User: The target is 2-amino-4-hydroxy-6-hydroxymethyldihydropteridine pyrophosphokinase from Flavobacteriales: MEKELNKVVLSLGSNMGKRRENLTLAYRYVEKYIGKILQSSALYENPSQGFDSKNDFINSCIAIETTYQCREVLNKIHLIEQSMGRKRTTEGYEDRIIDIDIIFYRDQIVDEDGLKVPHPKYHERDFVLIPLKELNFLTDPRERFQASN

The starting design is a 70-residue minibinder: QRRNRPPRSKKEAKAMLKKAKKALKKKFKEGLSEEGIEAIDEAMDILMDIYDADGDEAMEPFYEDYKDLQ

Predicted complex (target, then binder):
Amino acid sequence: MEKELNKVVLSLGSNMGKRRENLTLAYRYVEKYIGKILQSSALYENPSQGFDSKNDFINSCIAIETTYQCREVLNKIHLIEQSMGRKRTTEGYEDRIIDIDIIFYRDQIVDEDGLKVPHPKYHERDFVLIPLKELNFLTDPRERFQASN
Amino acid sequence: QRRNRPPRSKKEAKAMLKKAKKALKKKFKEGLSEEGIEAIDEAMDILMDIYDADGDEAMEPFYEDYKDLQ
């Protein structure tokens, strides 16, 4: 009996240090610890298109398959982010090198403590929407229920 | 090559994480050195093995030490 493979869409971003290398390293960790990458978007540079952003981001989306449940994927993402998320200096500065969010997990709506999928704010962010459109991999299950509400 | 095996106990895992933290501190000015990345890779293997074996409850004792790497 074969294990079921869950289709997942992740959004990744980096705004500190060697941003392209950070994404490449994150892809490596995702494949090693979570699941195989089936598709990846182009990398998008977002140098302040938003009114509030002062940091240049590089963003992408990836489609993966995994045997893990959504909560397990989130926990592994948190470990990856923490291992990569701080740039240490002798002065103790805190930097965030990588952000990884679950955008979609299969056709599910998940609303648990500390885990909301589809990501509650992805509709508000062009740096997610633009790379996401390149994948055409999963759709938002909540949009199937948006009639006249 | 090194053993690339999970630790046999929580004490051994904690000691391995402390070594990774020490290696990180030794070489850092800005960003991660290659030695720091390798230490993080080893620590990640250990953490992922613990998580895969025993889930979230097994990870609780290590989150405090892991937060210090940040």
């Amino acid at each position: 009996m074969e294990k079921e493979l869950n289709k997942v869409v992740l959004s990744l971003g980096s705004n500190m240090g060697k941003r392209r290398e950070n994404l490449t390293l994150a892809y490596r960790y995702v494949e090693k610890y979570i699941g195989k990458i089936l598709q990846s978007s182009a990398l998008y540079e977002n140098p302040s298109q938003g009114f509030d952003s002062k940091n240049d981001f590089i963003n992408s989306c990836i489609a993966i398959e995994t045997t893990y449940q959504c909560r397990e994927v989130l926990n592994k993402i948190h470990l990856i982010e923490q291992s990569m998320g701080r740039k240490r200096t002798t002065e103790g500065y805190e930097d965030r090198i990588i952000d990884i969010d679950i955008i979609f997990y299969r056709d599910q709506i998940v609303d648990e403590d500390g885990l909301k999928v589809p990501h509650p704010k992805y509709h508000e962010r062009d740096f997610v929407l633009i790379p996401l459109k390149e994948l055409n991999f999963l759709t938002d299950p909540r949009e199937r229920f948006q009639a006249s509400n | 090559q090194r053993r690339n095996r999970p630790p046999r106990s929580k004490k051994e895992a904690k000691a391995m994480l402390k070594k990774a933290k020490k290696a990180l501190k030794k070489k850092f000015k800005e960003g991660l050195s290659e030695e720091g990345i390798e230490a993080i890779d080893e620590a990640m293997d250990i953490l992922m093995d613990i998580y895969d074996a025993d889930g979230d409850e097994a990870m609780e004792p290590f989150y405090e030490d892991y937060k210090d790497l940040q």

How does it sit?

Reply: Its second helix does most of the touching. Binder I40, M44 and M48 cover a patch formed by target Y33, K76, L79, I80 and S83. Around them, binder D41, D45 and D52 form salt bridges with target R28, K32 and K76, while binder Y51 hydrogen-bonds to target N75. From the third helix, Y66 lies against target Q82 and S83. All structures and outcomes here are computer predictions, with no lab measurement behind them.

User: Take F to Y at position 28, I to L at 40 and D to N at 56. Does this design bind more tightly than the start?

Reply: No, less tightly in the prediction. In the start, binder F28 rests on target R88, I40 on target S83, and D56 hydrogen-bonds to target N75. The substitutions are conservative, yet the design has no reliable placement, and the blame cannot be divided.

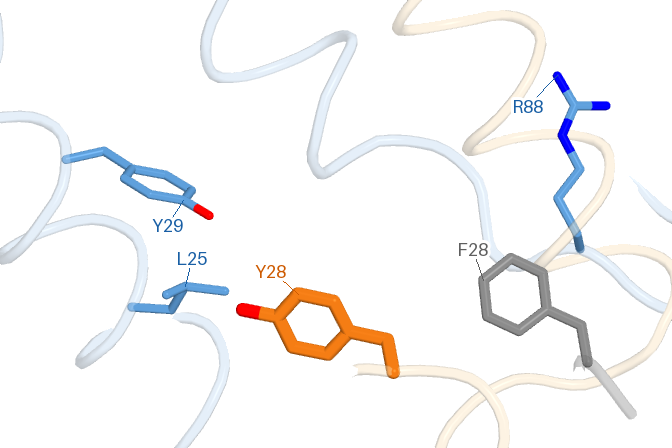
F to Y at binder position 28 near target L25, Y29 and R88, with the old side chain gray, the new orange and target residues blue. Each close-up shows one of several predicted models, with close polar atoms joined by dashes; only those that persist from model to model count as bonds in the text.

User: Do M to I at position 59, E to F at 64, Y to F at 66 and K to D at 67 improve recognition?

Reply: No, predicted recognition worsens, and the pose becomes uncertain. Of these third-helix residues, M59 touches target L79 and Y66 hydrogen-bonds to the backbone of target L79 and S83. Losing the Y66 hydroxyl may matter, but it is one change among four.

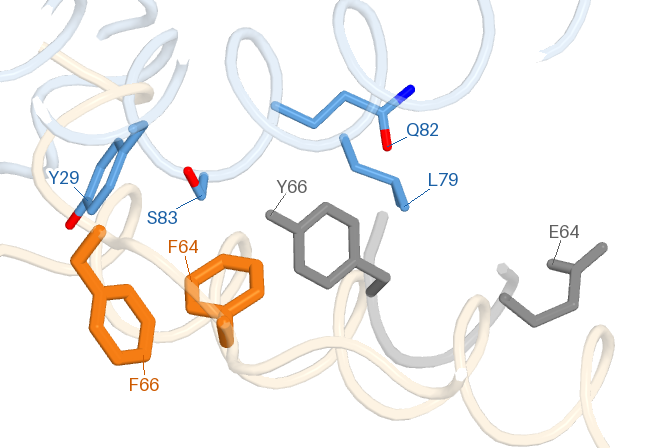
Y to F at position 66 and E to F at 64, with target L79, Q82 and S83.

User: With E to K at position 30, G to A at 31, Y to F at 66 and L to Q at 69, is the binder stronger or weaker?

Reply: Weaker, as modelled, with no dependable pose. Binder E30 and L69 have no lasting target contact, and G31 only grazes target R88. The Y66 hydroxyl is again a suspect, though replacing a loop glycine could also strain the binder.

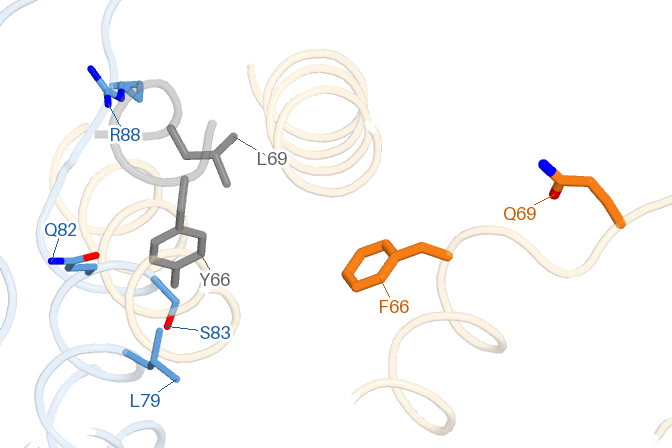
Y to F at position 66 and L to Q at 69, with target Q82, S83 and R88.

User: With just A to V at position 13, is the complex more or less stable?

Reply: It is predicted to be less stable, and its arrangement is unclear. A13 sits in the binder's first helix, off the interface, so contacts offer no explanation. Valine suits helices less well than alanine, which might contribute.

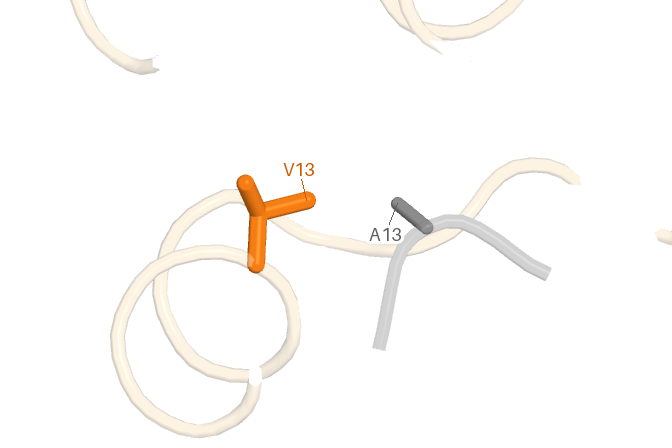
A to V at position 13, with no target residue close enough to draw.

User: Is R to Y at position 8 likely to strengthen binding?

Reply: Yes, and the predicted gain is large. Neither side chain at this binder loop position holds on to the target, so the effect seems indirect. Elsewhere, binder K27 gains a hydrogen bond to the backbone of target M84 and M48 reaches target I80, while F28 leaves target R88 and Q70 leaves target R86. This design becomes the parent sequence, the basis for further substitutions.

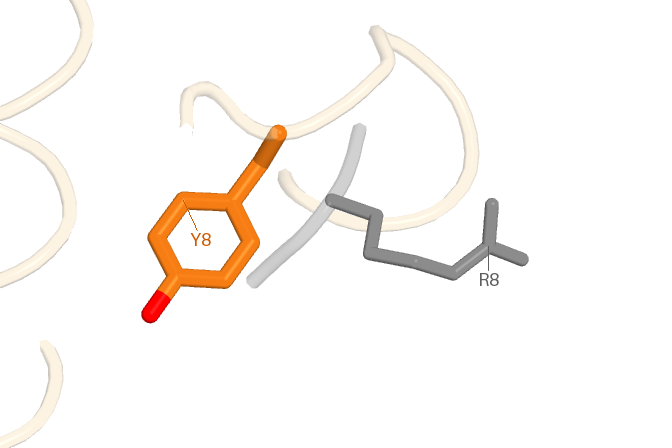
R to Y at position 8, with no target residue close enough to draw.

User: Try M to E at position 44, Y to W at 51, M to S at 59 and Y to K at 66. Tighter than the parent sequence?

Reply: No, it is predicted to bind far less tightly, with no settled pose. Binder M44 nestles among target Y29, Y33, I80 and S83, where burying a charge is probably costly. The design also replaces the tyrosines that hydrogen-bond to target N75 and Q82, so the damage may be shared.

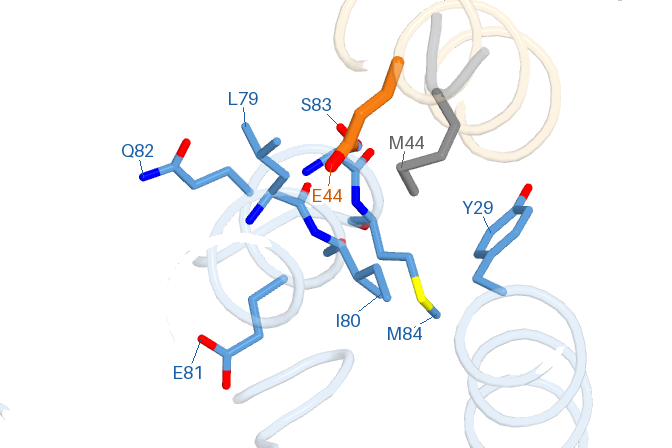
M to E at position 44, with target Y29, L79, I80 and S83.

User: Do K to F at position 27, Y to H at 51 and Y to S at 63 improve recognition?

Reply: Yes, predicted recognition improves. Binder F27 lies against target M84, replacing a backbone hydrogen bond with nonpolar contact. H51 hydrogen-bonds to target E72 in place of N75, and S63 gives up target L79. Binder L32 also picks up target K18 and E21. No single substitution can take the credit, and all three enter the parent sequence.

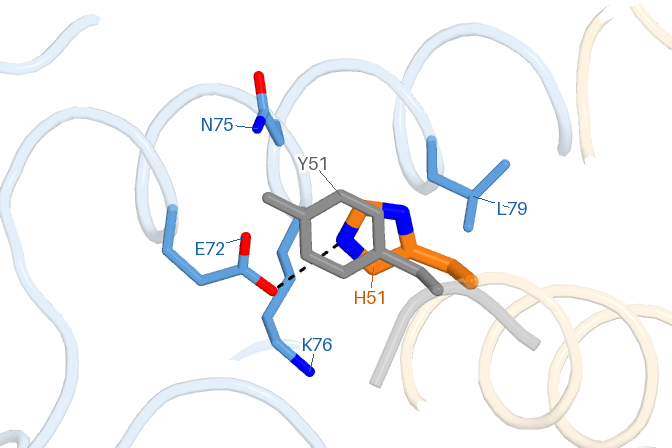
Y to H at position 51, with target E72, N75, K76 and L79.

User: Stronger or weaker with F to M at position 27, L to F at 32, I to P at 40 and D to R at 45?

Reply: Much weaker in the prediction, which cannot place it reliably. Proline probably disrupts the second helix where I40 meets target Y29, S83 and M84. Arginine also puts a positive charge where D45 pairs with target K32. Either could be responsible.

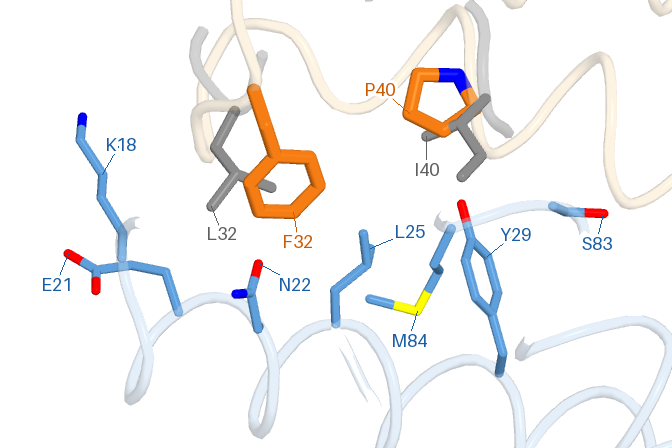
L to F at position 32 and I to P at 40, with target K18, E21, Y29 and M84.

User: How stable is the complex with F to Y at position 27, L to F at 32, I to V at 40 and D to Y at 45?

Reply: Less stable, as computed. Binder Y27 keeps target M84, and F32 adds target N22 and L25. But the smaller V40 retains only target Y29, and Y45 loses the salt bridge to target K32 and the hydrogen bonds to target Y33. Those losses seem to outweigh the extra contact at the edge.

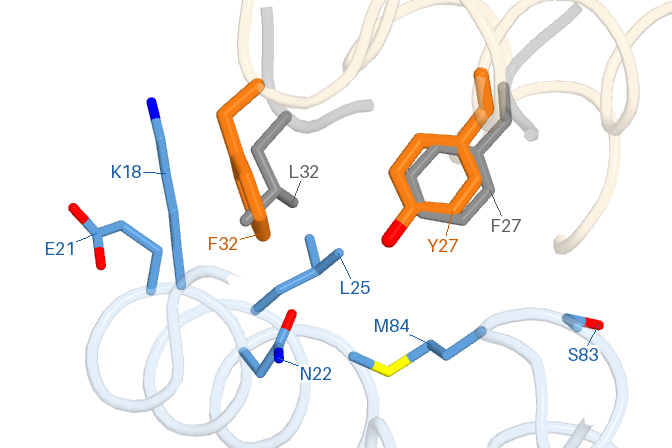
L to F at position 32 and F to Y at 27, with target N22, L25 and M84.

User: Are L to I at position 24, L to M at 32, D to N at 45 and M to R at 48 likely to strengthen binding?

Reply: No, they are predicted to weaken it greatly, leaving the pose unresolved. Binder M48 fits against target Y33, K76, L79 and I80, a largely nonpolar spot beside a positive charge, which probably suits arginine poorly. N45 also lacks the charge to pair with target K32.

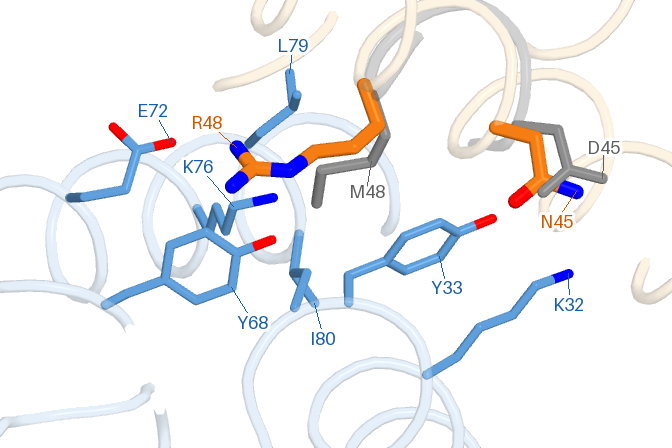
M to R at position 48 and D to N at 45, with target K32, Y33, K76 and L79.

User: Is binding tighter with F to I at position 28, D to Q at 41, D to K at 45 and Y to L at 66?

Reply: No, predicted binding is far looser, and no trustworthy pose emerges. The salt bridges to target R28 and K32 both lose their acidic partners, and binder K45 may repel target K32. Aromatic contacts with target G85 and Q82 are replaced too, so charge may be only part of it.

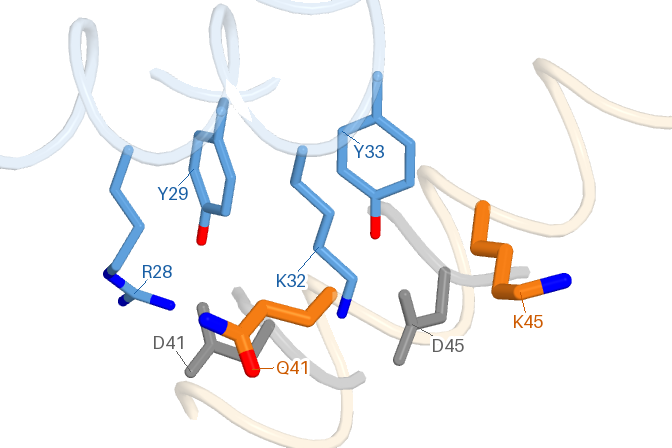
D to Q at position 41 and D to K at 45, with target R28, Y29, K32 and Y33.

User: Does I to R at position 40, alone, improve recognition?

Reply: No, predicted recognition worsens sharply and the placement becomes unreliable. Binder I40 sits against target Y29, S83 and M84. A long, charged side chain presumably fits badly in that snug space, especially with target R28 nearby.

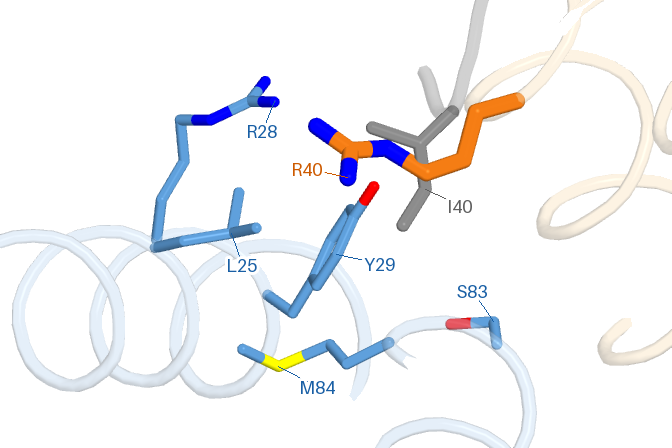
I to R at position 40, with target R28, Y29, S83 and M84.

User: What about M to L at position 44, H to Y at 51, D to E at 56 and S to Y at 63: stronger or weaker?

Reply: Stronger, by prediction. Binder L44 keeps target Y29, Y33 and S83, though not I80. The restored Y51 hydrogen-bonds to target N75 and lies along K76 and L79, while the restored Y63 covers target L79 and Q82. E56, like D56, only brushes target N75. Better coverage of target L79 may explain the gain. All four pass into the parent sequence.

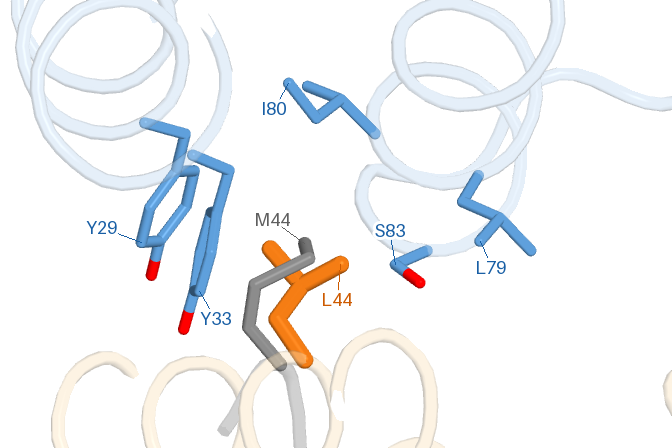
M to L at position 44, with target Y29, Y33, I80 and S83.

User: With L to V at position 24, F to Y at 27, F to R at 28 and M to L at 48, is the complex more or less stable?

Reply: About equally stable in the model. Binder V24 still touches target S83, and Y27 and R28 hydrogen-bond to the backbone of target M84 and Q82, respectively. L48 keeps target Y33, K76 and L79 but misses I80, and Y63 loses target Q82. Gains and losses may cancel, and the parent sequence stays.

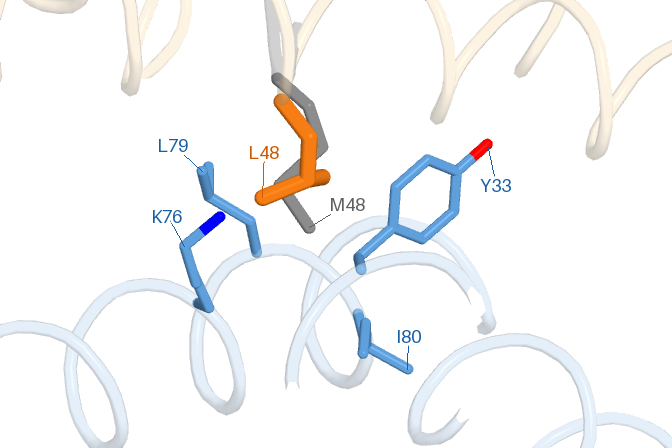
M to L at position 48, with target Y33, K76, L79 and I80.

User: Are F to A at position 27, I to V at 50, A to I at 53 and E to D at 56 likely to strengthen binding?

Reply: Yes, the prediction favors them. Their own contacts do not show why: binder A27 gives up target M84, V50 and I53 have no regular target partner, and D56 just skims target N75. The second helix may settle differently, since its L47 gains target L79, Y51 trades target L79 for E72, and D52 hydrogen-bonds to target Y68. This becomes the parent sequence.

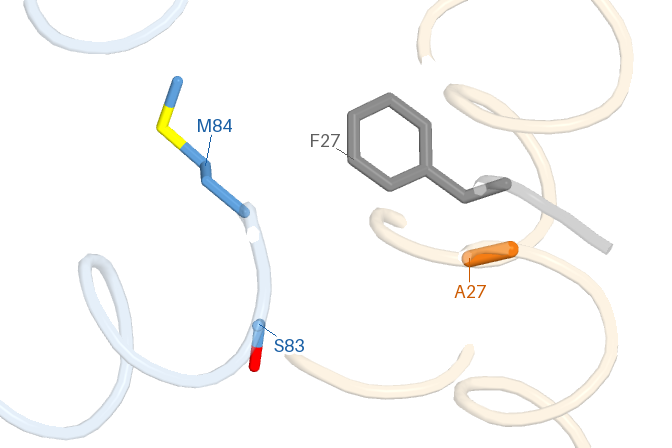
F to A at position 27, with target S83 and M84.

User: Does it bind more tightly with L to G at position 24, L to V at 44, M to V at 48 and Y to M at 66?

Reply: No, far less tightly as modelled, without a credible pose. Binder L44 and M48 together cover target Y29, Y33, L79 and I80, and valines are probably too short to fill that space. G24 may also loosen the first helix, and M66 lacks the hydroxyl for bonding to the backbone of target Q82.

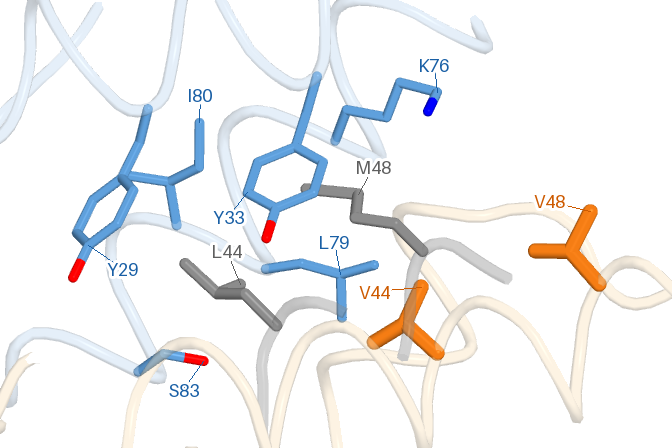
L to V at position 44 and M to V at 48, with target Y33, L79 and I80.

User: Do I to W at position 40, L to I at 47, D to E at 56 and Y to Q at 66 improve recognition?

Reply: No, predicted recognition worsens. Binder W40 reaches target L25 and hydrogen-bonds to the backbone of target S83, but I37 loses target L25 and L44 loses target L79, perhaps displaced by its bulk. Q66 still touches target Q82, without the hydrogen bond. Contacts at 47 and 56 are unchanged.

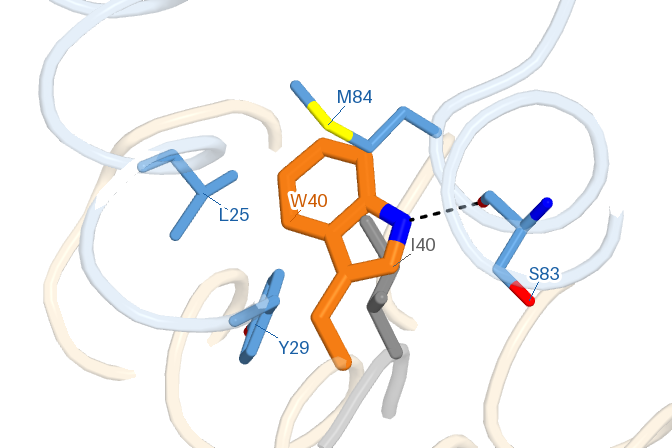
I to W at position 40, with target L25, Y29, S83 and M84.

User: Which design is best overall, and what does this target want?

Reply: The best is the parent sequence those last substitutions are tested on: QRRNRPPYSKKEAKAMLKKAKKALKKAFKEGLSEEGIEAIDEALDILMDVYDIDGDEAMEPFYEDYKDLQ

It differs from the start by R to Y at position 8, K to A at 27, M to L at 44, I to V at 50 and A to I at 53. Its modelled interface is confident and its predicted binding far better, with the largest step coming from position 8, outside the interface.

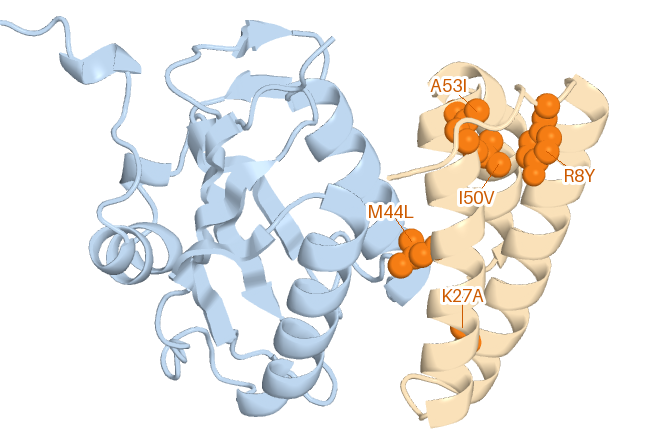
The final complex, with the target pale blue, the binder pale orange and side chains that differ from the start as orange spheres.

The predictions favor a helix laying nonpolar side chains across target Y29, Y33, L79, I80 and S83: isoleucine at binder position 40, leucine or methionine at 44 and 48, and leucine at 47. Beside these, they favor aspartates at binder positions 41, 45 and 52, facing target R28, K32 and K76. Binder Y51 and Y66 add ring contacts and hydrogen bonds at target N75 and Q82, although histidine at 51 also appears in an improved design.

They most clearly disfavor arginine at binder position 40, and valine at 13 also hurts alone. On the weaker evidence of combined substitutions, they argue against proline in the second helix, charged or short side chains at 44 and 48, removing the acids at 41 and 45, and replacing Y66.